# Tuning a nanobody against a DUF5659 domain

The target is a DUF5659 domain-containing protein from Candidatus Roizmanbacteria: MKTDTIKTSELYTTTDLTTAVTLSLFFPIEAIDKTNPNKAFFLFKRTDNFDQVLETFWRRQLKIEPQAFSAQMKAIKTRLYWEK

The starting binder, our first lead, is a nanobody: QVQLQESGGGLVQAGGSLRLSCAASGRTSSVHLMGWFRQAPGTEREFVAAIWTRSGNPYYADSVKGRFTISIDKAKNTVYLQMNSLKPEDTAVYYCAAYEDLGGSSTHVYWGQGTQVTVSS

Structure prediction before any mutation:
């Protein structure tokens, strides 16, 4: 068990836009696969604090500044839908 | 549900080259990212390189940029890692990983059994 989960992955991917926007307020997006723009995949590195932030988000306990979230959502949507 | 079979490891002199292969079988249609990680004794498993299975766009760790090339044969569901200019520091067990999209914010990672790469000085 421990050796299978000591470092299960250094990478995290998601297609969920709210998750990706939220995480991008704390960590850089390392890459985006936009082959299907309606189902983009976002890549993050799982740094020391990453899993704690993600779990806090899943438990609906993550605190973020709402104007920062709104601005980041707009920026990411613009990149997904207008850049190409 | 997804099985990964690595091959191509072995012993090589510093400066030499090896090519690793990872064949994926089973329910591969939802696998969107495949890649390589490595682990030397007494260290944590570290990322080496990954490739988006649909676009073929690669992503590399800084330590291997310019020396390693990841590629995919989509017809065979097989990912390759061409390792050039090998250094003793590259000695490790290399593991193939596949990322399956489960929807939402959930992703599952499958691991191969690992293949040993040993670079002698």

The site spans target strands carrying L11 to T14, E30 to D33 and F41 to K45, with nearby loops and the helical residues T19 and W58. Numbering is sequential along each chain, not an antibody scheme, and residues are the binder's unless assigned to the target.

Nothing here is measured: the structures are models, and every effect on binding is a computational judgment of the modelled interface.

## L33M+Y59H

L33 grazes target L11, T13 and L43, while Y59 in CDR2 hydrogen-bonds to target E30 and rests on L43. Can methionine and histidine stand in?

The variant is predicted to bind more weakly, and its placement is uncertain. The smaller ring may cover target L43 less well, though either substitution could be responsible.

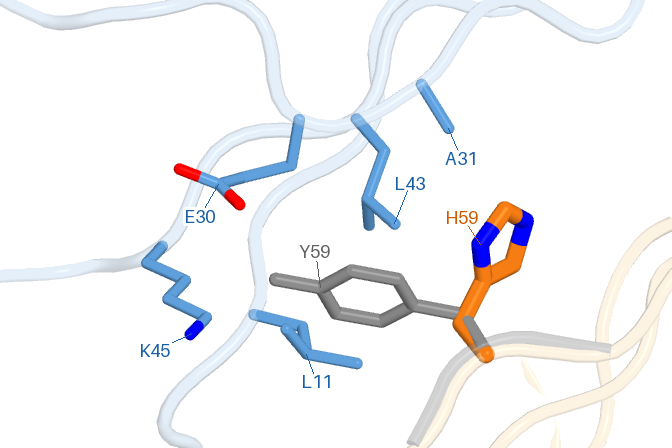
Y59H beside target E30 and L43, with the old side chain gray, the new one orange and target residues blue. In every panel, a dashed line is a polar contact in that particular model; the description keeps to bonds found in a majority of the models.

## H32Y+Y99S

H32 in CDR1 hydrogen-bonds to target T13 and touches F41. Y99 in CDR3 hydrogen-bonds to target S9 and leans on L11. What if one grows and the other shrinks?

The calculation strongly disfavors this pair and finds no reliable pose. Serine keeps a hydroxyl but probably lacks the reach of tyrosine.

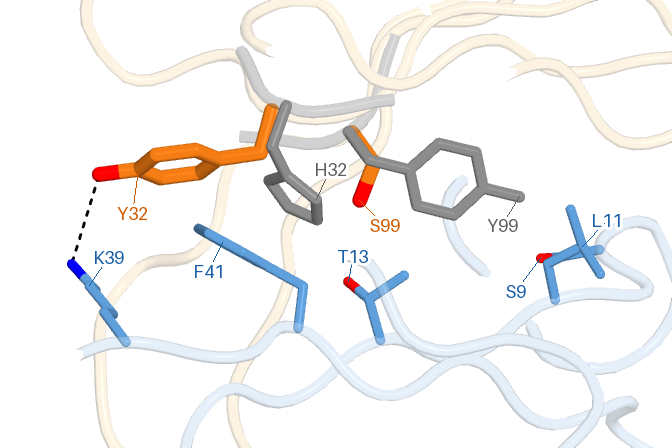
H32Y and Y99S near target S9, L11, T13 and F41.

## S55R+Y59D

S55 in CDR2 brushes target D33 and T35, and Y59 bonds to target E30. How do charges fare here?

A much weaker binder is expected, with no settled pose. Aspartate would remove the ring and bring negative charge toward target E30, plausibly a double cost.

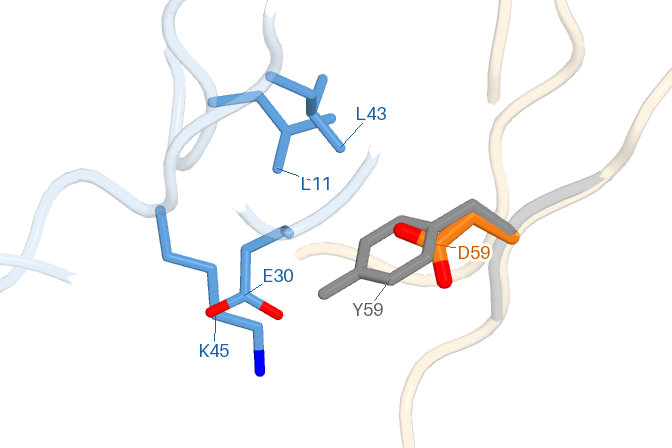
Y59D overlaid on the lead's pose, near target E30 and L43.

## Y59K+Y99W

Y59 lies against target E30 and L43, and Y99 against target S9 and L11. Can lysine and tryptophan take over?

Predicted binding is weaker, and the model cannot place the variant with confidence. Lysine could in principle pair with target E30, but both tyrosines' combination of ring and hydroxyl is gone.

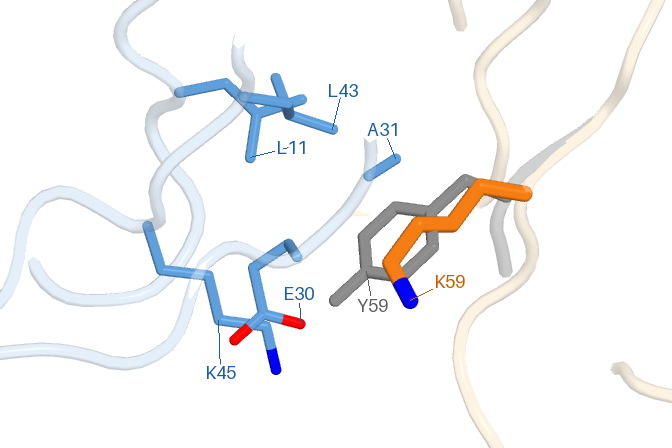
Y59K near target E30, L43 and K45.

## W52K+Y59H

W52 in CDR2 spreads across target T13, A31, D33, F41 and L43, beside Y59 on target E30. What do lysine and histidine make of this patch?

The variant is predicted to bind far more weakly, with no dependable pose. A thin, charged chain is probably a poor cover for this largely nonpolar surface.

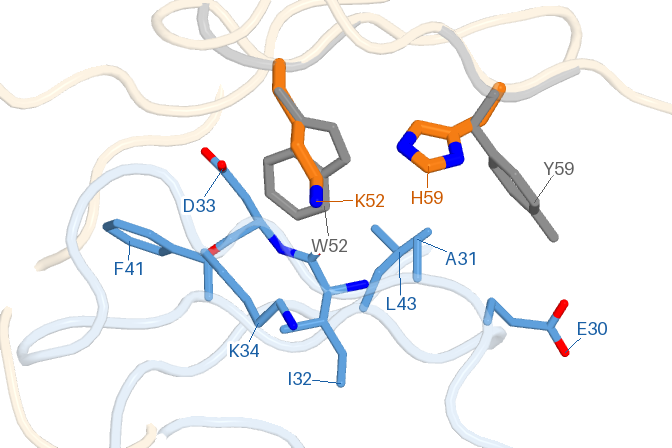
W52K and Y59H overlaid on the lead's pose, near target E30, D33, F41 and L43.

## S55R+T107R

S55 sits lightly by target D33 and T35, while T107 in CDR3 hydrogen-bonds to target T13, including its backbone. How are arginines received?

They are heavily disfavored by the calculation, and no clear pose emerges. Arginine may be too long to reproduce threonine's close bonding to the strand.

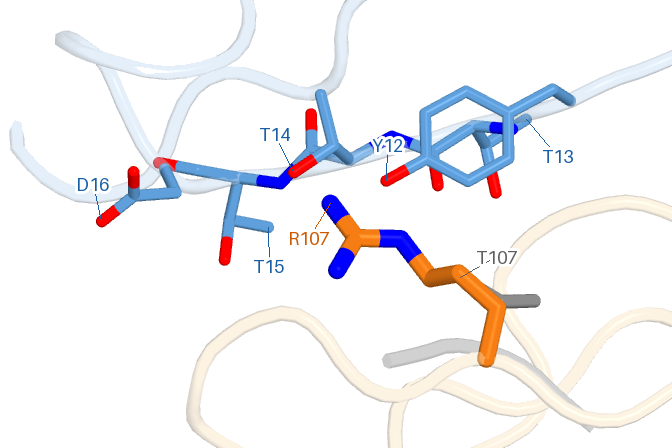
T107R overlaid on the lead's pose, near target Y12, T13 and T14.

## W52R+Y99A

W52 covers the patch around target F41 and L43, and Y99 meets target S9 and L11. What follows when both rings are replaced?

Expected binding drops sharply, and the pose is unresolved. The loss of two broad packing surfaces is a likely cause, though their shares cannot be separated.

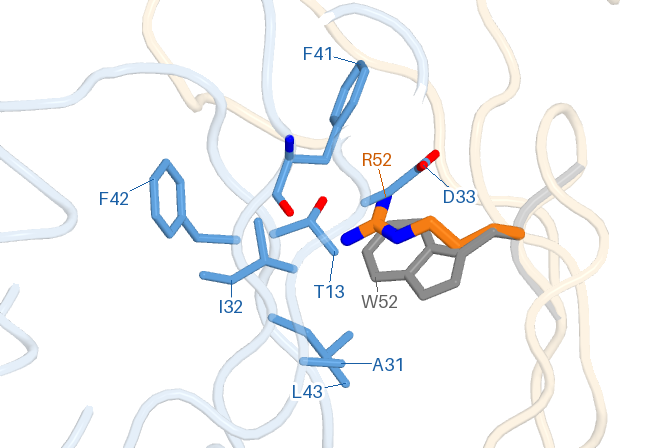
W52R overlaid on the lead's pose, near target A31, D33, F41 and L43.

## H32Y+R54F

H32 contacts target T13 and F41, while R54 in CDR2 only skims target T35. Does more aromatic surface help?

This is expected to be a much weaker binder, without a trustworthy pose. Tyrosine may not fit histidine's space, but R54F could also be at fault.

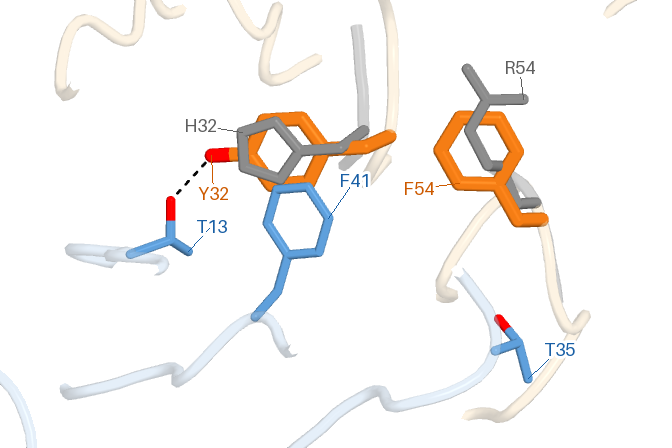
H32Y and R54F near target T13, T35 and F41.

## R54L+T107L

R54 skims target T35, and T107 bonds to target T13. What do leucines offer?

The variant is predicted to bind more weakly. In a shifted pose, L54 rests on target T35 and L107 on target Y12, R46 and W58. However, position 107 no longer bonds to target T13, and G104 loses its backbone bond to target T14. The new packing apparently does not repay those losses.

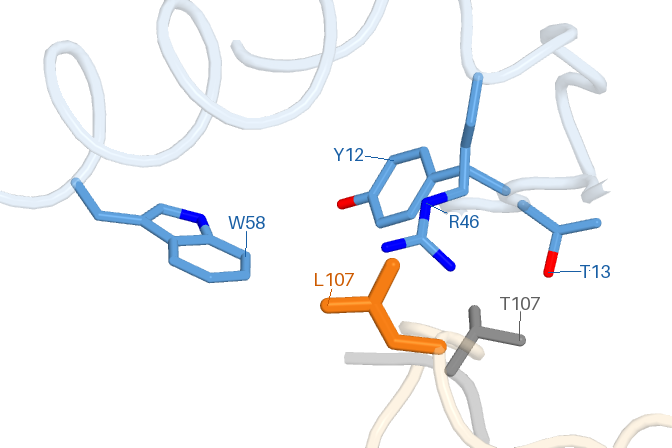
T107L among target Y12, T13, R46 and W58.

## A50P+S105N

A50 makes slight contact with target L11. S105 in CDR3 has a backbone hydrogen bond with target Y12, bonds to W58 and touches T19. How do proline and asparagine compare?

The pair is predicted to bind more tightly and becomes the current lead. P50 sits against target L11, and N105 hydrogen-bonds to target Y12, T14 and T19 while touching D16, although G104 loses its bond to target T14. An amide both donates and accepts hydrogen bonds, which likely suits these hydroxyl-rich surroundings, but proline may share the credit.

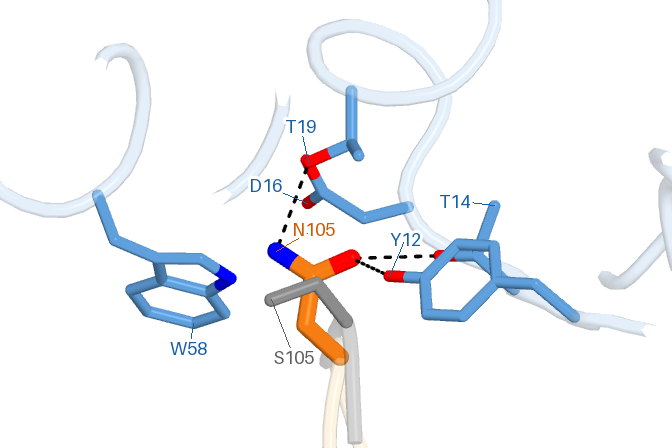
S105N among target Y12, T14, D16, T19 and W58.

## Y99A+D101Q

In the current lead, Y99 rests on target L11 and bonds to its backbone. D101 in CDR3 forms a salt bridge with target K39 and touches F41. Can alanine and glutamine serve?

The calculation strongly disfavors them and yields no firm pose. Alanine cannot supply tyrosine's packing or side-chain bond, so the result need not reflect the missing salt bridge.

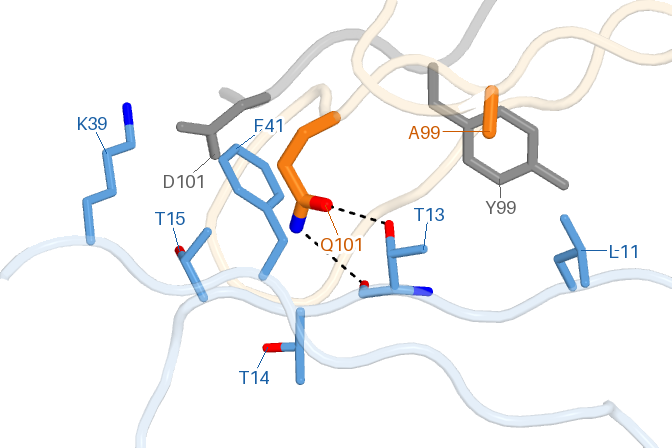
Y99A and D101Q near target L11, K39 and F41.

## S55T+Y59W

S55 brushes target D33 and T35, and Y59 bonds to target E30. What does extra bulk do?

A weaker binder is expected. T55 remains peripheral, while W59 lies against target E30, L43 and K45 without the hydrogen bond. A larger ring seems not to compensate for tyrosine's hydroxyl.

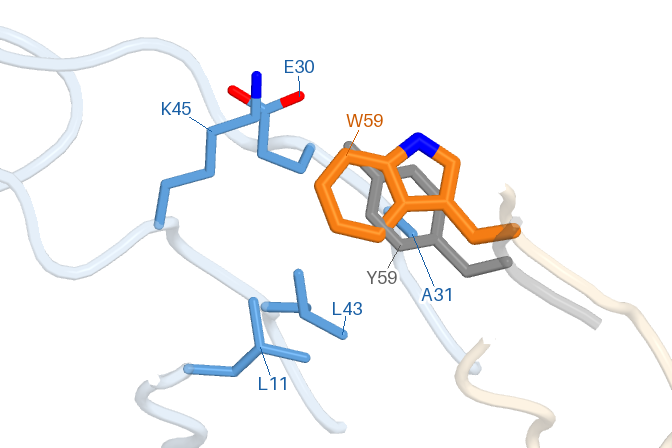
Y59W beside target E30, L43 and K45.

## D101S+H108K

D101 pairs with target K39 and touches F41, whereas H108 in CDR3 has no persistent target contact. What happens with serine and lysine?

The calculation favors this variant, and it becomes the current lead. S101 keeps the contact with target F41 without a salt bridge, and K108 makes no steady contact. G104 regains its backbone bond to target T14 and adds one to the T15 backbone. CDR3 may be seated better, though neither substitution can be credited alone.

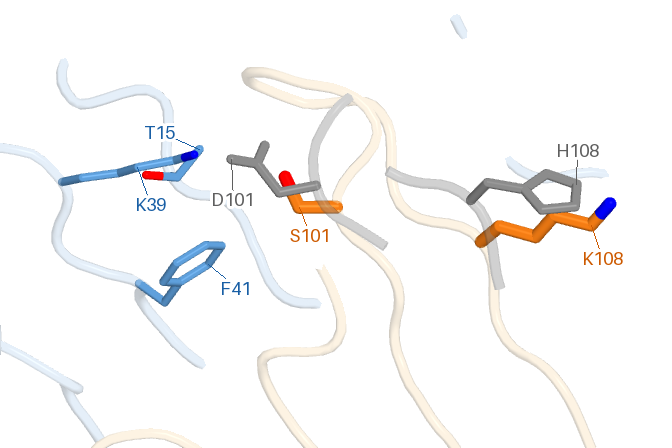
D101S and H108K, with target T15, K39 and F41.

## R54F+G104N

R54 now rests on target T35, and G104 bonds through its backbone to target T14 and T15. Is there room for phenylalanine and asparagine?

Binding is predicted to be far weaker. F54 moves to target F41, N104 has no lasting contact, and W52 leaves target A31 and I32. Glycine may allow a close backbone approach that a side chain obstructs.

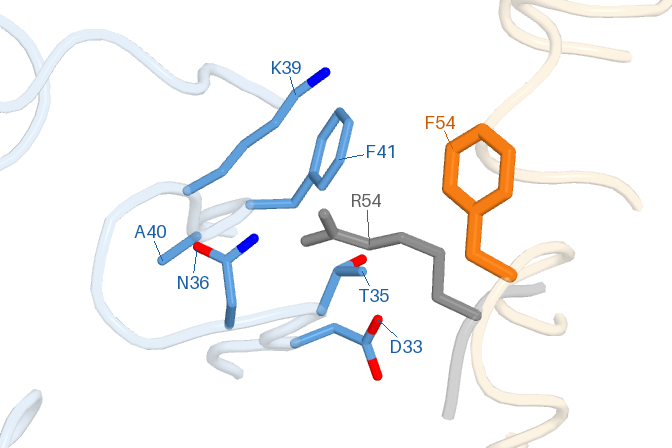
R54F near target D33, T35 and F41.

## H32M+Y59H

H32 bonds to target T13 and touches F41, while Y59 bonds to target E30 and touches L43. Can methionine and histidine do these jobs?

The variant is expected to be a much weaker binder. The pose shifts, and M32 keeps only target F41. H59 still bonds to target E30 but trades L43 for A31, suggesting that this bond alone cannot preserve the fit.

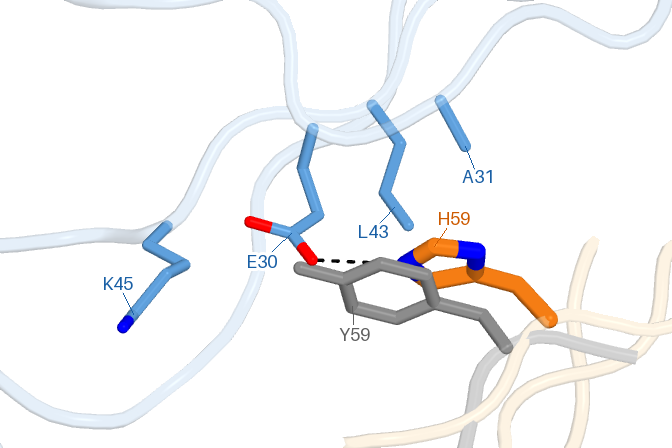
Y59H near target E30, A31 and L43.

## R54K+Y99A

R54 touches target T35. Y99 now bonds to target S9 and the L11 backbone, and lies against L11 and T13. What comes of lysine and alanine?

Predicted binding falls steeply, leaving the pose uncertain. Lysine preserves the charge, so removing tyrosine's ring and hydroxyl is the likelier cause.

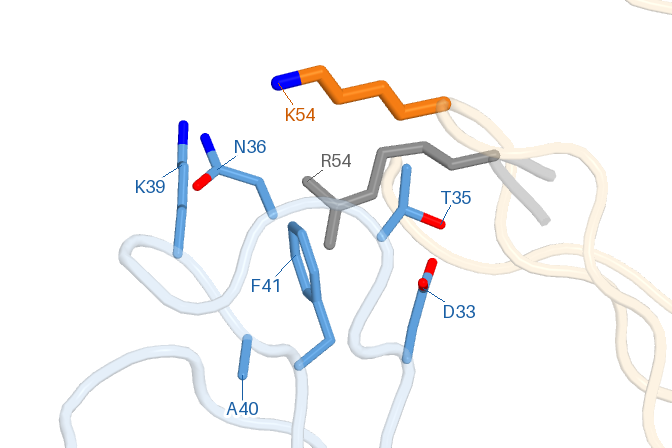
R54K near target D33, T35 and F41.

## W52F+Y99L

W52 spans target T13, A31 to D33, F41 and L43, and Y99 holds target S9, L11 and T13. Will smaller hydrophobic residues do?

The pair is strongly disfavored by the calculation. F52 retains only target D33 and F41, and L99 touches target I6 instead of tyrosine's partners. Size and hydrogen bonding appear to matter beyond hydrophobicity.

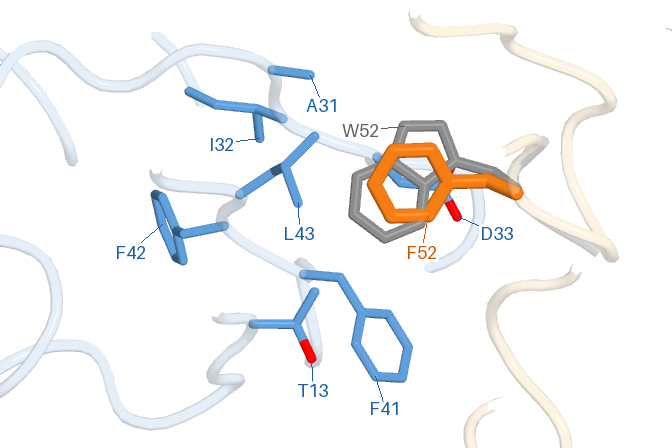
W52F against target A31, D33, F41 and L43.

## Y59T+N105H

Y59 bonds to target E30, and N105 to target Y12, T14 and T19. Can other polar residues substitute?

Much weaker binding is predicted. T59 and H105 make only glancing contacts, and those hydrogen bonds disappear. Threonine is probably too short, and histidine's ring may be the wrong shape.

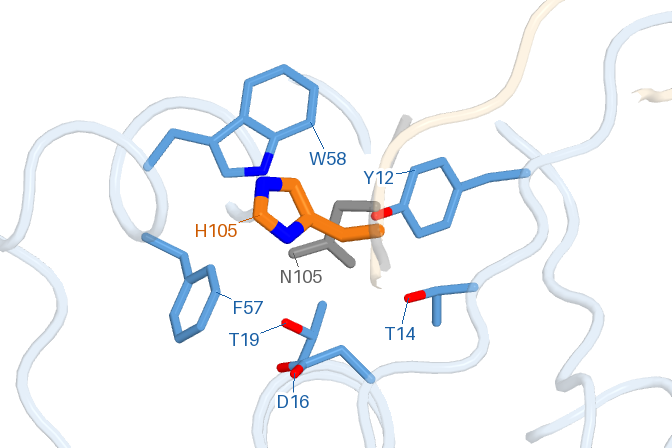
N105H among target Y12, T14, T19 and W58.

## Y59S+G104V

Y59 meets target E30 and L43, and the G104 backbone meets target T14 and T15. How do serine and valine fare?

A far weaker binder is expected, and no convincing pose is found. Serine lacks tyrosine's reach, and branched valine may crowd the backbone contact.

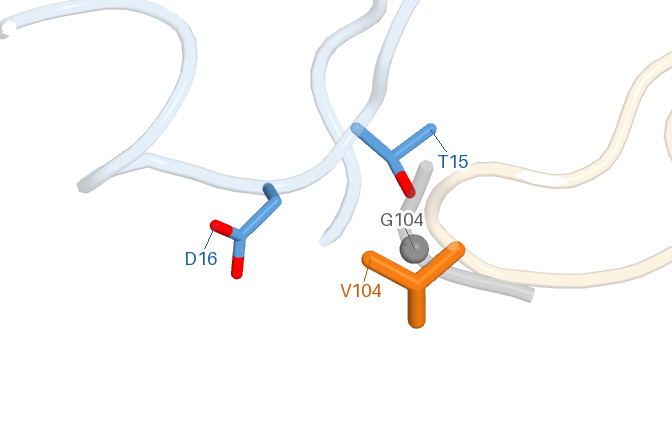
G104V beside target T15 and D16.

## What this target wants

The best design carries A50P+S105N and D101S+H108K. It is predicted to bind much more tightly than the start, although its modelled interface is only moderately confident.

Its sequence is: QVQLQESGGGLVQAGGSLRLSCAASGRTSSVHLMGWFRQAPGTEREFVAPIWTRSGNPYYADSVKGRFTISIDKAKNTVYLQMNSLKPEDTAVYYCAAYESLGGNSTKVYWGQGTQVTVSS

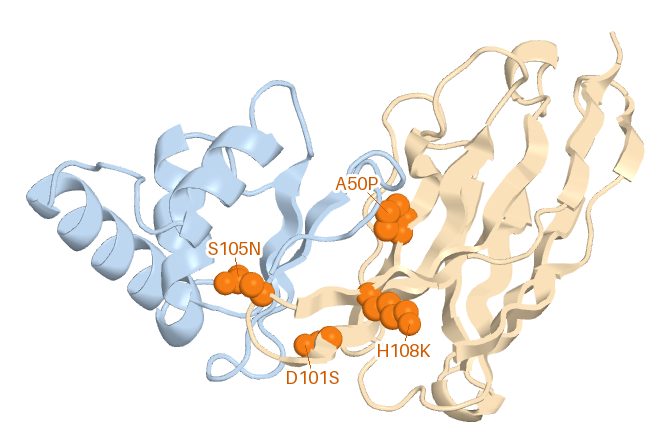
The final complex, with the target pale blue, the binder pale orange and side chains that differ from the start as orange spheres.

Because substitutions came in pairs, preferences at single positions are inferences. The predictions favor an aromatic core: broad W52 over target A31, F41 and L43, Y59 bonding to target E30 while covering L43, and Y99 along target S9 and L11. Framework F37, F47 and P50 also surround target L11.

Along target Y12 to T19, they favor compact hydrogen-bonding residues: H32 and T107 at target T13, G104 with its backbone against target T14 and T15, and the N105 amide among target Y12, T14 and T19. A small serine works at 101 alongside K108, with no need for the salt bridge to target K39.

The predictions argue against replacing the core aromatics, whether with charged, smaller or larger residues, against adding a side chain at 104, and against trading hydrogen bonds for bulk at 107.